The target is a DUF1617 family protein from Lactobacillaceae.

Target sequence: MSKLIEFKNADLVPVGNFLAQAKLKGKASRGRTKLIKLLEDKNKEYNEDREEIRDPYFAKDDEGKSIVKDDKYVLKDETKADDLNKELIDLANENSKIEFTEYSEKFKALYEALNNYDYELSNADAVLYDLVLDQLENNFEKEGK

Starting minibinder: MLTPRERRLAELKEFYGPILRFMLAQGDEEGYEEAVELLREKGDESLARQVVREVQADFERRQ

Predicted structure:
Amino acid sequence: MSKLIEFKNADLVPVGNFLAQAKLKGKASRGRTKLIKLLEDKNKEYNEDREEIRDPYFAKDDEGKSIVKDDKYVLKDETKADDLNKELIDLANENSKIEFTEYSEKFKALYEALNNYDYELSNADAVLYDLVLDQLENNFEKEGK
Amino acid sequence: MLTPRERRLAELKEFYGPILRFMLAQGDEEGYEEAVELLREKGDESLARQVVREVQADFERRQ
Repeated sequence: MSKLIEFKNADLVPVGNFLAQAKLKGKASRGRTKLIKLLEDKNKEYNEDREEIRDPYFAKDDEGKSIVKDDKYVLKDETKADDLNKELIDLANENSKIEFTEYSEKFKALYEALNNYDYELSNADAVLYDLVLDQLENNFEKEGK
Repeated sequence: MLTPRERRLAELKEFYGPILRFMLAQGDEEGYEEAVELLREKGDESLARQVVREVQADFERRQ
């Protein structure tokens, strides 16, 4: 059975930043570092997908290169700006899926450490903590029972 | 306007910078080395080296 966690693309950077500052030791700390690496892999894909969505909307020169004016790309058709924005919002709200089966021991240690996390969290960090904990819990509560 | 290479560097700094700085501040040499190894697995050793150099320079300036 595959071990899988999911985050909205818009949450990849904030979740990674929360994890970097979490007070963790030993295997849990190693698991957090591995998760940051996997989040970055997905964020790279997310940025590439954003570029693929945006590029067809940009005006091109005679050589097929996107035209730059005032340090910005120019839309072929300004009446399509709302369509582009909707596609980008939809992409930001899609989930990136992280498979972690070969790192399961590290991620279990991370889950246990976060589940017992006794440090105060800002309101923003509490949301990100809950997102991470919920995803790990979905995988390890089934196994740990 | 950032070139693709500059954009990639910024992405790597965003994700790896904080954890590298945290490990240096904690004196966690093993954690630091592991994070550097993972950064190098991204395939562009030149960019990875630049991230590490900038993190180390920033850390030394703050000591």

Every structure and outcome here is a computed prediction, and none has been tested experimentally.

In the first trial, Arg8→Lys + Leu12→Ile + Glu14→Asn in the binder is predicted to weaken binding greatly. All three sit on the first helix, where Arg8 forms a salt bridge with target Glu40, Leu12 grazes that same glutamate, and Glu14 rests against target Val13. The variant has no reliable placement on the target, so we cannot read its contacts or blame any one mutation. The starting design remains the running best.

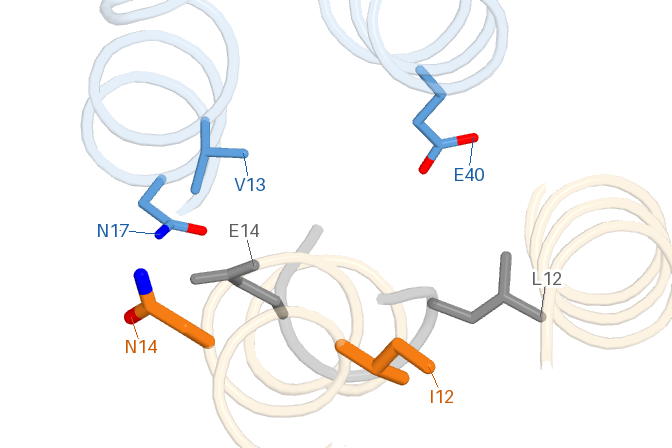
Glu14→Asn and Leu12→Ile near target Val13, Asn17 and Glu40, with old side chains gray, new ones orange and target residues blue. Here and below, any dashes link polar atoms that lie close in one sampled model; the discussion ignores those that don't recur across predictions.

For Glu41→Ile, on the binder's second helix, the prediction is weaker binding than the running best. Glu41 only brushes target Lys37, yet without it the binding mode becomes uncertain. Losing a negative charge near that lysine may matter, but so slight a contact hardly explains the result.

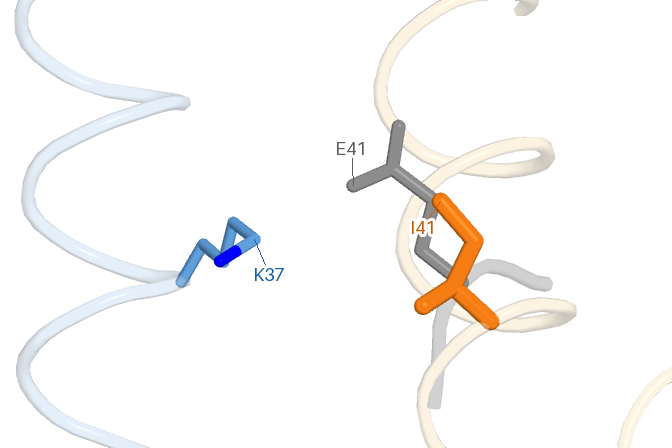
Glu41→Ile beside target Lys37.

When it comes to Met1→Gln + Arg8→Glu + Glu34→Asp, predicted binding gets much worse. Met1 lies against target Val68 and Tyr73, and its backbone hydrogen-bonds to target Asp71; binder Glu34 pairs with target Arg30 and Lys106. No dependable complex emerges. Position 8 now puts an acid opposite target Glu40, and the shorter Asp34 may fall short of its partners, so there is more than one suspect.

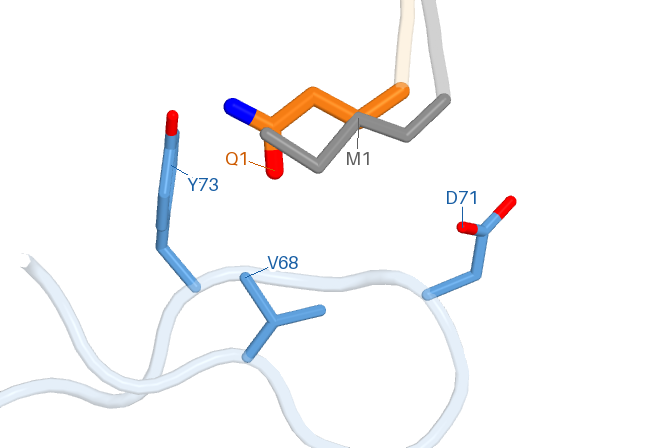
Met1→Gln laid onto the earlier design's pose, with target Val68, Asp71 and Tyr73.

The short version for Phe15→Tyr: likely much worse binding. Phe15 nestles among target Val13, Leu39, Glu40 and Asn43, and adding a single hydroxyl leaves the binder without a convincing placement. I infer a snug site that cannot accommodate an extra polar group at the ring's tip.

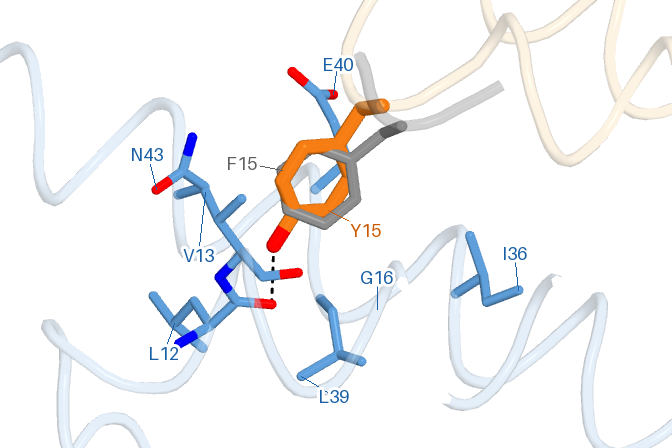
Phe15→Tyr among target Leu12, Val13, Gly16, Ile36, Leu39, Glu40 and Asn43.

With Arg8→Asn + Glu34→Met + Lys42→Glu, the modelled complex weakens sharply. Each of the original residues makes salt bridges, Lys42 with target Glu40 and Asp41. A glutamate there could suit nearby target Lys37, but it would also face both acids. The docking is too uncertain to separate these effects.

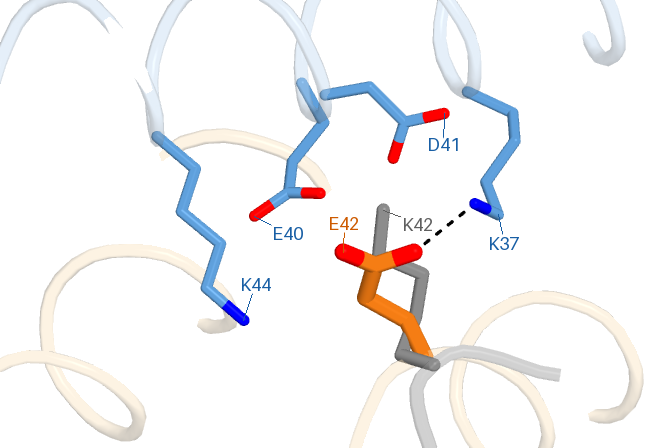
Lys42→Glu near target Lys37, Glu40, Asp41 and Lys44.

The binder bearing Phe15→Arg + Ile19→Gln + Met23→Gln is expected to engage the target far less tightly than the running best does. Ile19 sits against target Ala20, Arg32 and Ile36, while Met23 lightly touches the stretch from target Ser29 to Thr33. Making this greasy face of the first helix polar plausibly costs its hydrophobic burial, though there is no trustworthy complex to inspect.

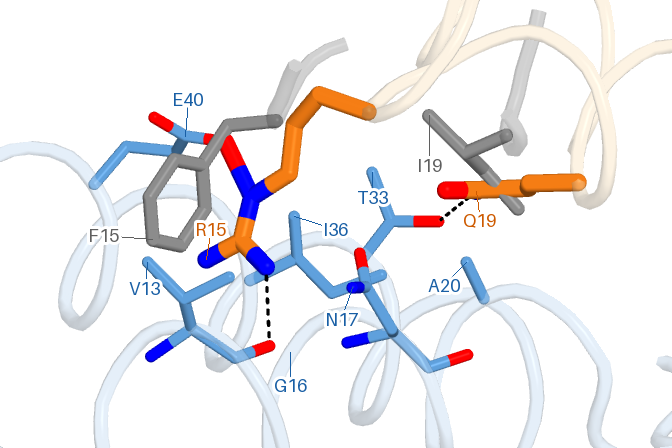
Phe15→Arg and Ile19→Gln with target Val13, Gly16, Asn17, Ala20, Thr33, Ile36 and Glu40.

Asp28→Trp + Glu30→Asp + Lys42→Tyr weakens predicted binding severely. Asp28, in the loop between the binder's helices, pairs with target Arg30, which binder Glu30 just reaches. Neither tryptophan at 28 nor tyrosine at 42 can make a salt bridge, which may be why the binder finds no definite position.

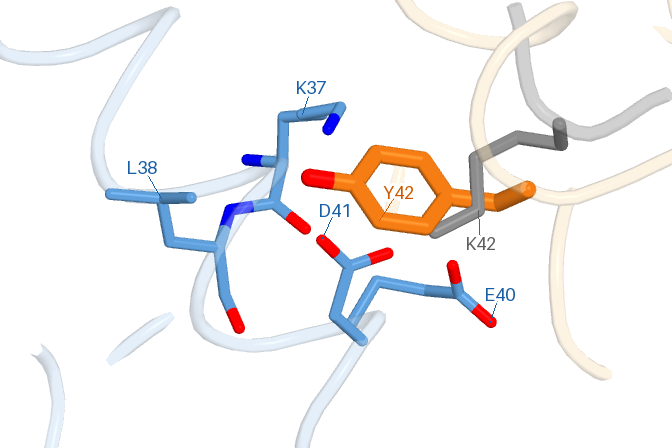
Lys42→Tyr laid onto the earlier design's pose, with target Lys37, Leu38, Glu40 and Asp41.

For Glu11→Asp + Leu12→Tyr + Phe15→Leu, the computed verdict is binding much weakened relative to the running best. Glu11 hydrogen-bonds to target Asn47, despite lying close to the like charge of target Glu40. Aspartate shortens that reach, tyrosine adds bulk, and leucine offers less surface than the Phe15 ring. With the placement unresolved, any of them could be responsible.

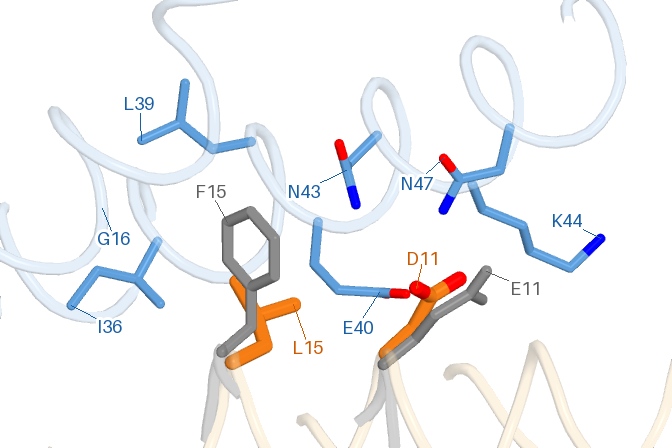
Phe15→Leu and Glu11→Asp laid onto the earlier design's pose, with target Gly16, Ile36, Leu39, Glu40, Asn43, Lys44 and Asn47.

As for Arg8→Ala, predicted binding gets far worse, and the complex is no longer well defined. Alanine can neither pair with target Glu40 nor reach across to lie against target Lys44, as arginine does. This side chain evidently matters, but truncation removes charge and bulk together, so it cannot tell us which counts.

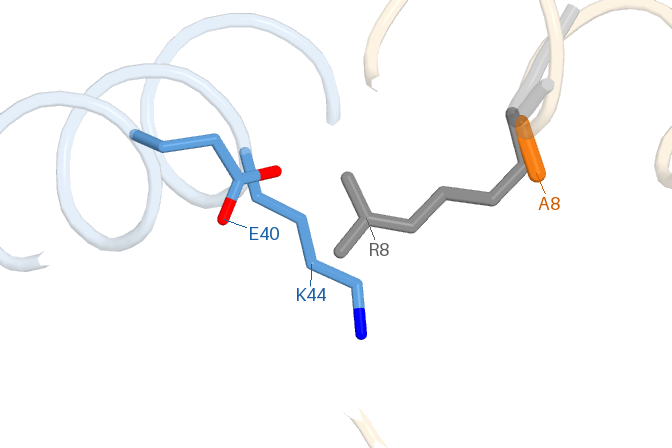
Arg8→Ala beside target Glu40 and Lys44.

In brief, for Arg8→Leu + Phe15→Ala + Glu34→Ala: likely much poorer binding. The salt bridges from positions 8 and 34 become impossible, and a methyl group would leave the Phe15 site largely empty. No credible docking survives, and the three losses cannot be weighed separately.

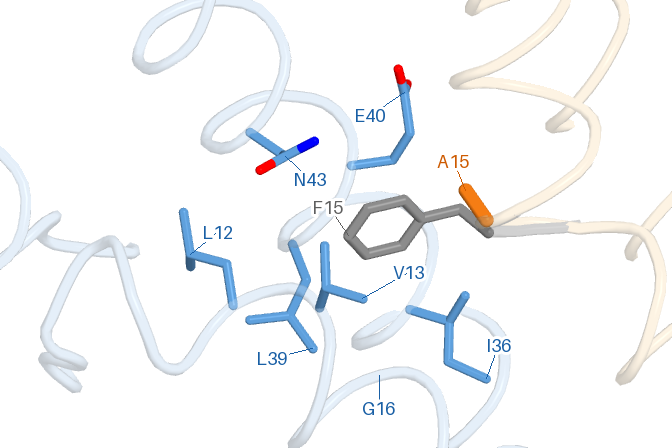
Phe15→Ala laid onto the earlier design's pose, with target Leu12, Val13, Gly16, Ile36, Leu39, Glu40 and Asn43.

With Met1→Asn + Arg8→Phe + Glu14→Val, the modelled complex stays about as strong as before. Asn1 keeps target Tyr73 but loses Val68 and Asp71, and Val14 still touches target Val13. Phe8 gives up the salt bridge yet still lies against target Lys44. Elsewhere, binder Glu11 settles against target Glu40 and Lys44, and binder Lys42 no longer crowds target Lys37.

So the salt bridge at position 8 is dispensable in this combination. A large side chain covering Lys44 may be what counts, although the accompanying mutations could be compensating. These changes are not carried forward.

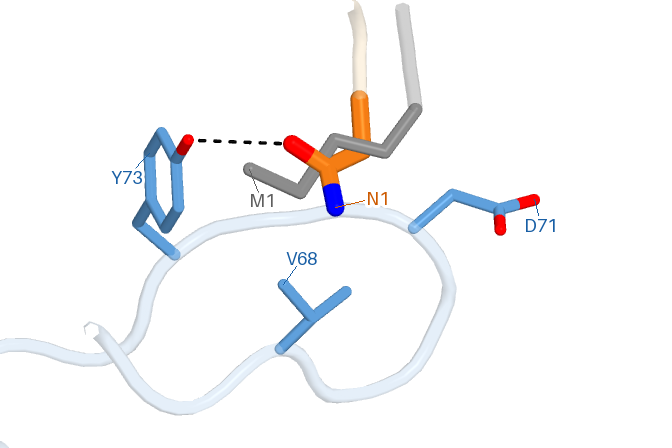
Met1→Asn with target Val68, Asp71 and Tyr73.

The binder carrying Glu11→Ile + Leu12→Phe + Phe15→Trp is predicted to hold the target far less tightly than the running best does. Isoleucine cannot make Glu11's hydrogen bond to target Asn47, and both aromatic substitutions add volume near target Glu40. Overcrowding is a reasonable guess, but the variant's position is too doubtful to confirm it.

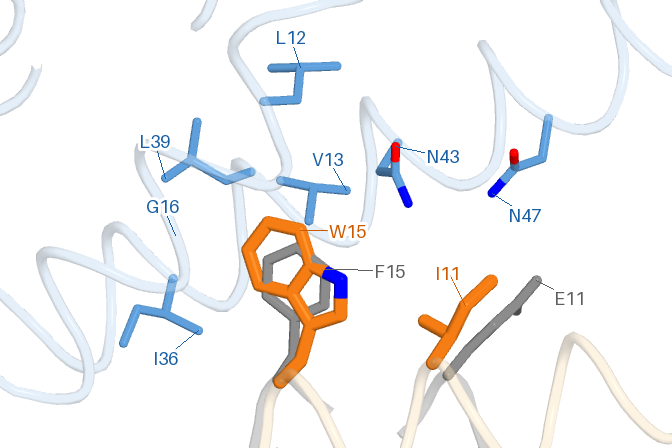
Phe15→Trp and Glu11→Ile with target Leu12, Val13, Gly16, Ile36, Leu39, Asn43 and Asn47.

Arg8→Glu + Phe15→Tyr + Met23→Phe greatly weakens computed binding, again leaving no clear binding mode. Tyr15 was already damaging alone, and Glu8 would face the negative charge of target Glu40. We therefore learn little about a ring in place of the lightly engaged Met23.

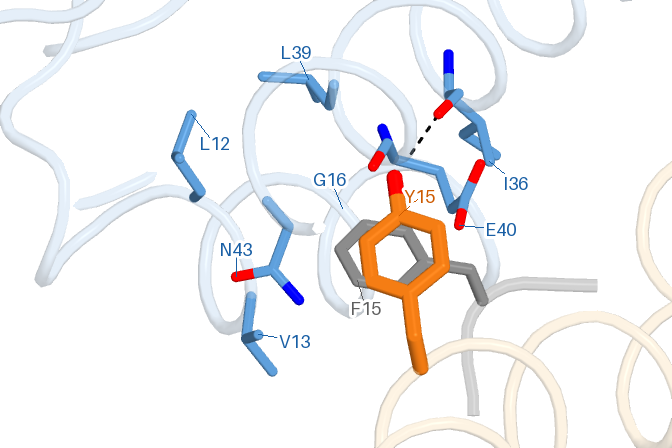
Phe15→Tyr surrounded by target Leu12, Val13, Gly16, Ile36, Leu39, Glu40 and Asn43.

For Phe22→Arg, the prediction is binding greatly improved relative to the running best. Phe22, on the first helix, only skims target Ala20, Gln21, Ala22 and Arg32. Arginine lies along Ala20 and Gln21 and forms a salt bridge with target Asp125. Its long aliphatic stem and charged tip seem to suit this partly polar edge better than a ring does.

The whole binder also shifts. Its Glu11 now rests against target Lys44 and Asn47, and its Ile19 gains target Gly16 while leaving Arg32. Binder Met1 loses its hydrogen bond to target Asp71, and binder Glu14 parts from target Val13. This variant becomes the running best.

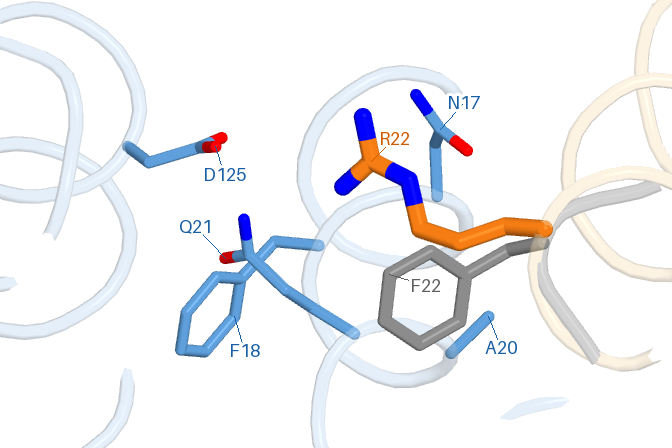
Phe22→Arg, with the old binder laid onto the new pose, near target Asn17, Phe18, Ala20, Gln21 and Asp125.

Now, when it comes to Arg8→Ala + Arg22→Ala + Lys42→His, predicted binding gets much worse. The alanines remove the bridges to target Glu40 and Asp125, and histidine, shorter and mostly neutral, is a poor substitute for lysine beside target Glu40 and Asp41. The binder no longer docks convincingly. Ala8 was harmful alone in the starting design, so the other two mutations cannot be judged individually.

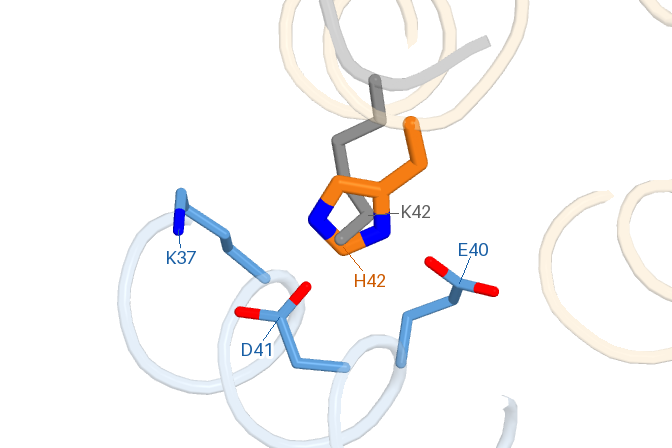
Lys42→His laid onto the earlier design's pose, with target Lys37, Glu40 and Asp41.

The short version for Tyr16→Lys: likely far worse binding. Tyr16 leans on target Glu40, so a lysine might look like a natural partner, yet no reliable complex forms. Perhaps the ring supplies packing, against the target or within the binder, that a flexible charged chain cannot.

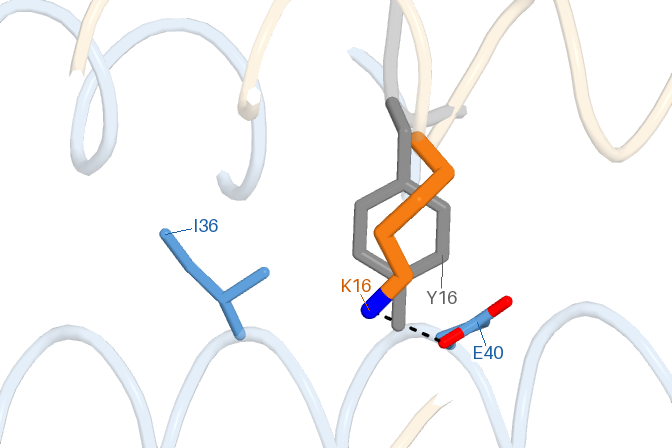
Tyr16→Lys beside target Ile36 and Glu40.

With Tyr16→Phe + Leu24→Lys + Gln26→Asn, the modelled complex strengthens. Phe16 keeps the ring and now contacts hydrophobic target Ile36 instead of Glu40. Asn26 preserves the hydrogen bonds to the backbone of target Ala20 and Gln21, though it loses glutamine's packing against Gln21. Position 24 has no consistent target contact before or after.

Elsewhere, binder Leu12 settles against target Glu40, and binder Asp28 and Lys42 gain hydrogen bonds to the backbone of target Leu24 and Lys37, respectively. No mutation is tested alone, so the credit goes to the set, and all three are kept.

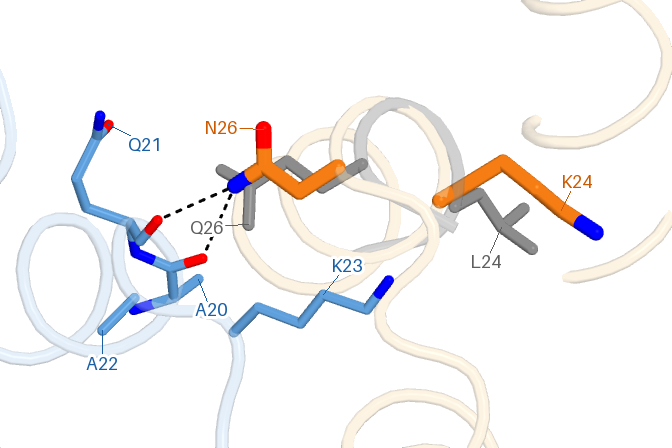
Gln26→Asn and Leu24→Lys with target Ala20, Gln21, Ala22 and Lys23.

The best design overall is thus the starting binder with Tyr16→Phe + Phe22→Arg + Leu24→Lys + Gln26→Asn. It has a confidently modelled interface and is predicted to bind far better than the start.

Final sequence: MLTPRERRLAELKEFFGPILRRMKANGDEEGYEEAVELLREKGDESLARQVVREVQADFERRQ

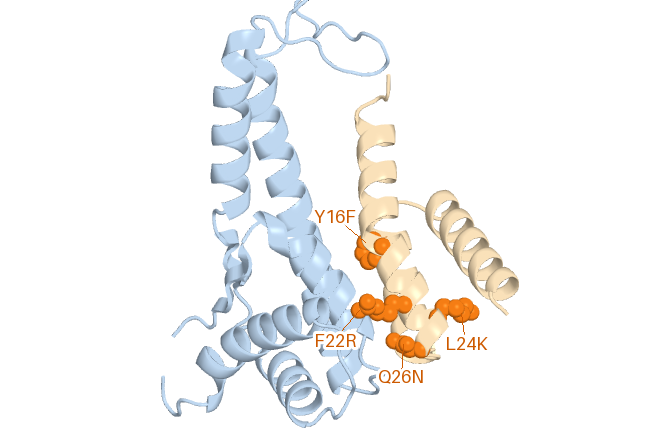
The whole final complex, with the target pale blue, the binder pale orange and side chains that differ from the start as orange spheres.

The predictions favor a hydrophobic face on the binder's first helix: phenylalanine at 15 against target Val13 and Leu39, an aromatic at 16 beside target Ile36, and Ile19 over target Gly16, Ala20 and Ile36. At its edge they favor arginine at 22 reaching target Asp125, the clearest single gain, while an amide at 26 bonds to the target's backbone. Position 8 appears to need a large side chain against target Lys44, either arginine or possibly phenylalanine.

Around this core, the favored design keeps Lys42 opposite target Glu40 and Asp41, and Glu11 bonded to target Asn47. Its Asp28 now pairs with target Arg32, its Glu34 bonds to target Ser29 and Thr33, and its Leu38 lies against target Thr33, Ile36 and Lys37, though none of these is tested singly. The predictions argue against tyrosine at 15, alanine at 8, lysine at 16 and isoleucine at 41. Every other replacement of Phe15, and every replacement of Lys42, also fares badly, but always alongside other mutations.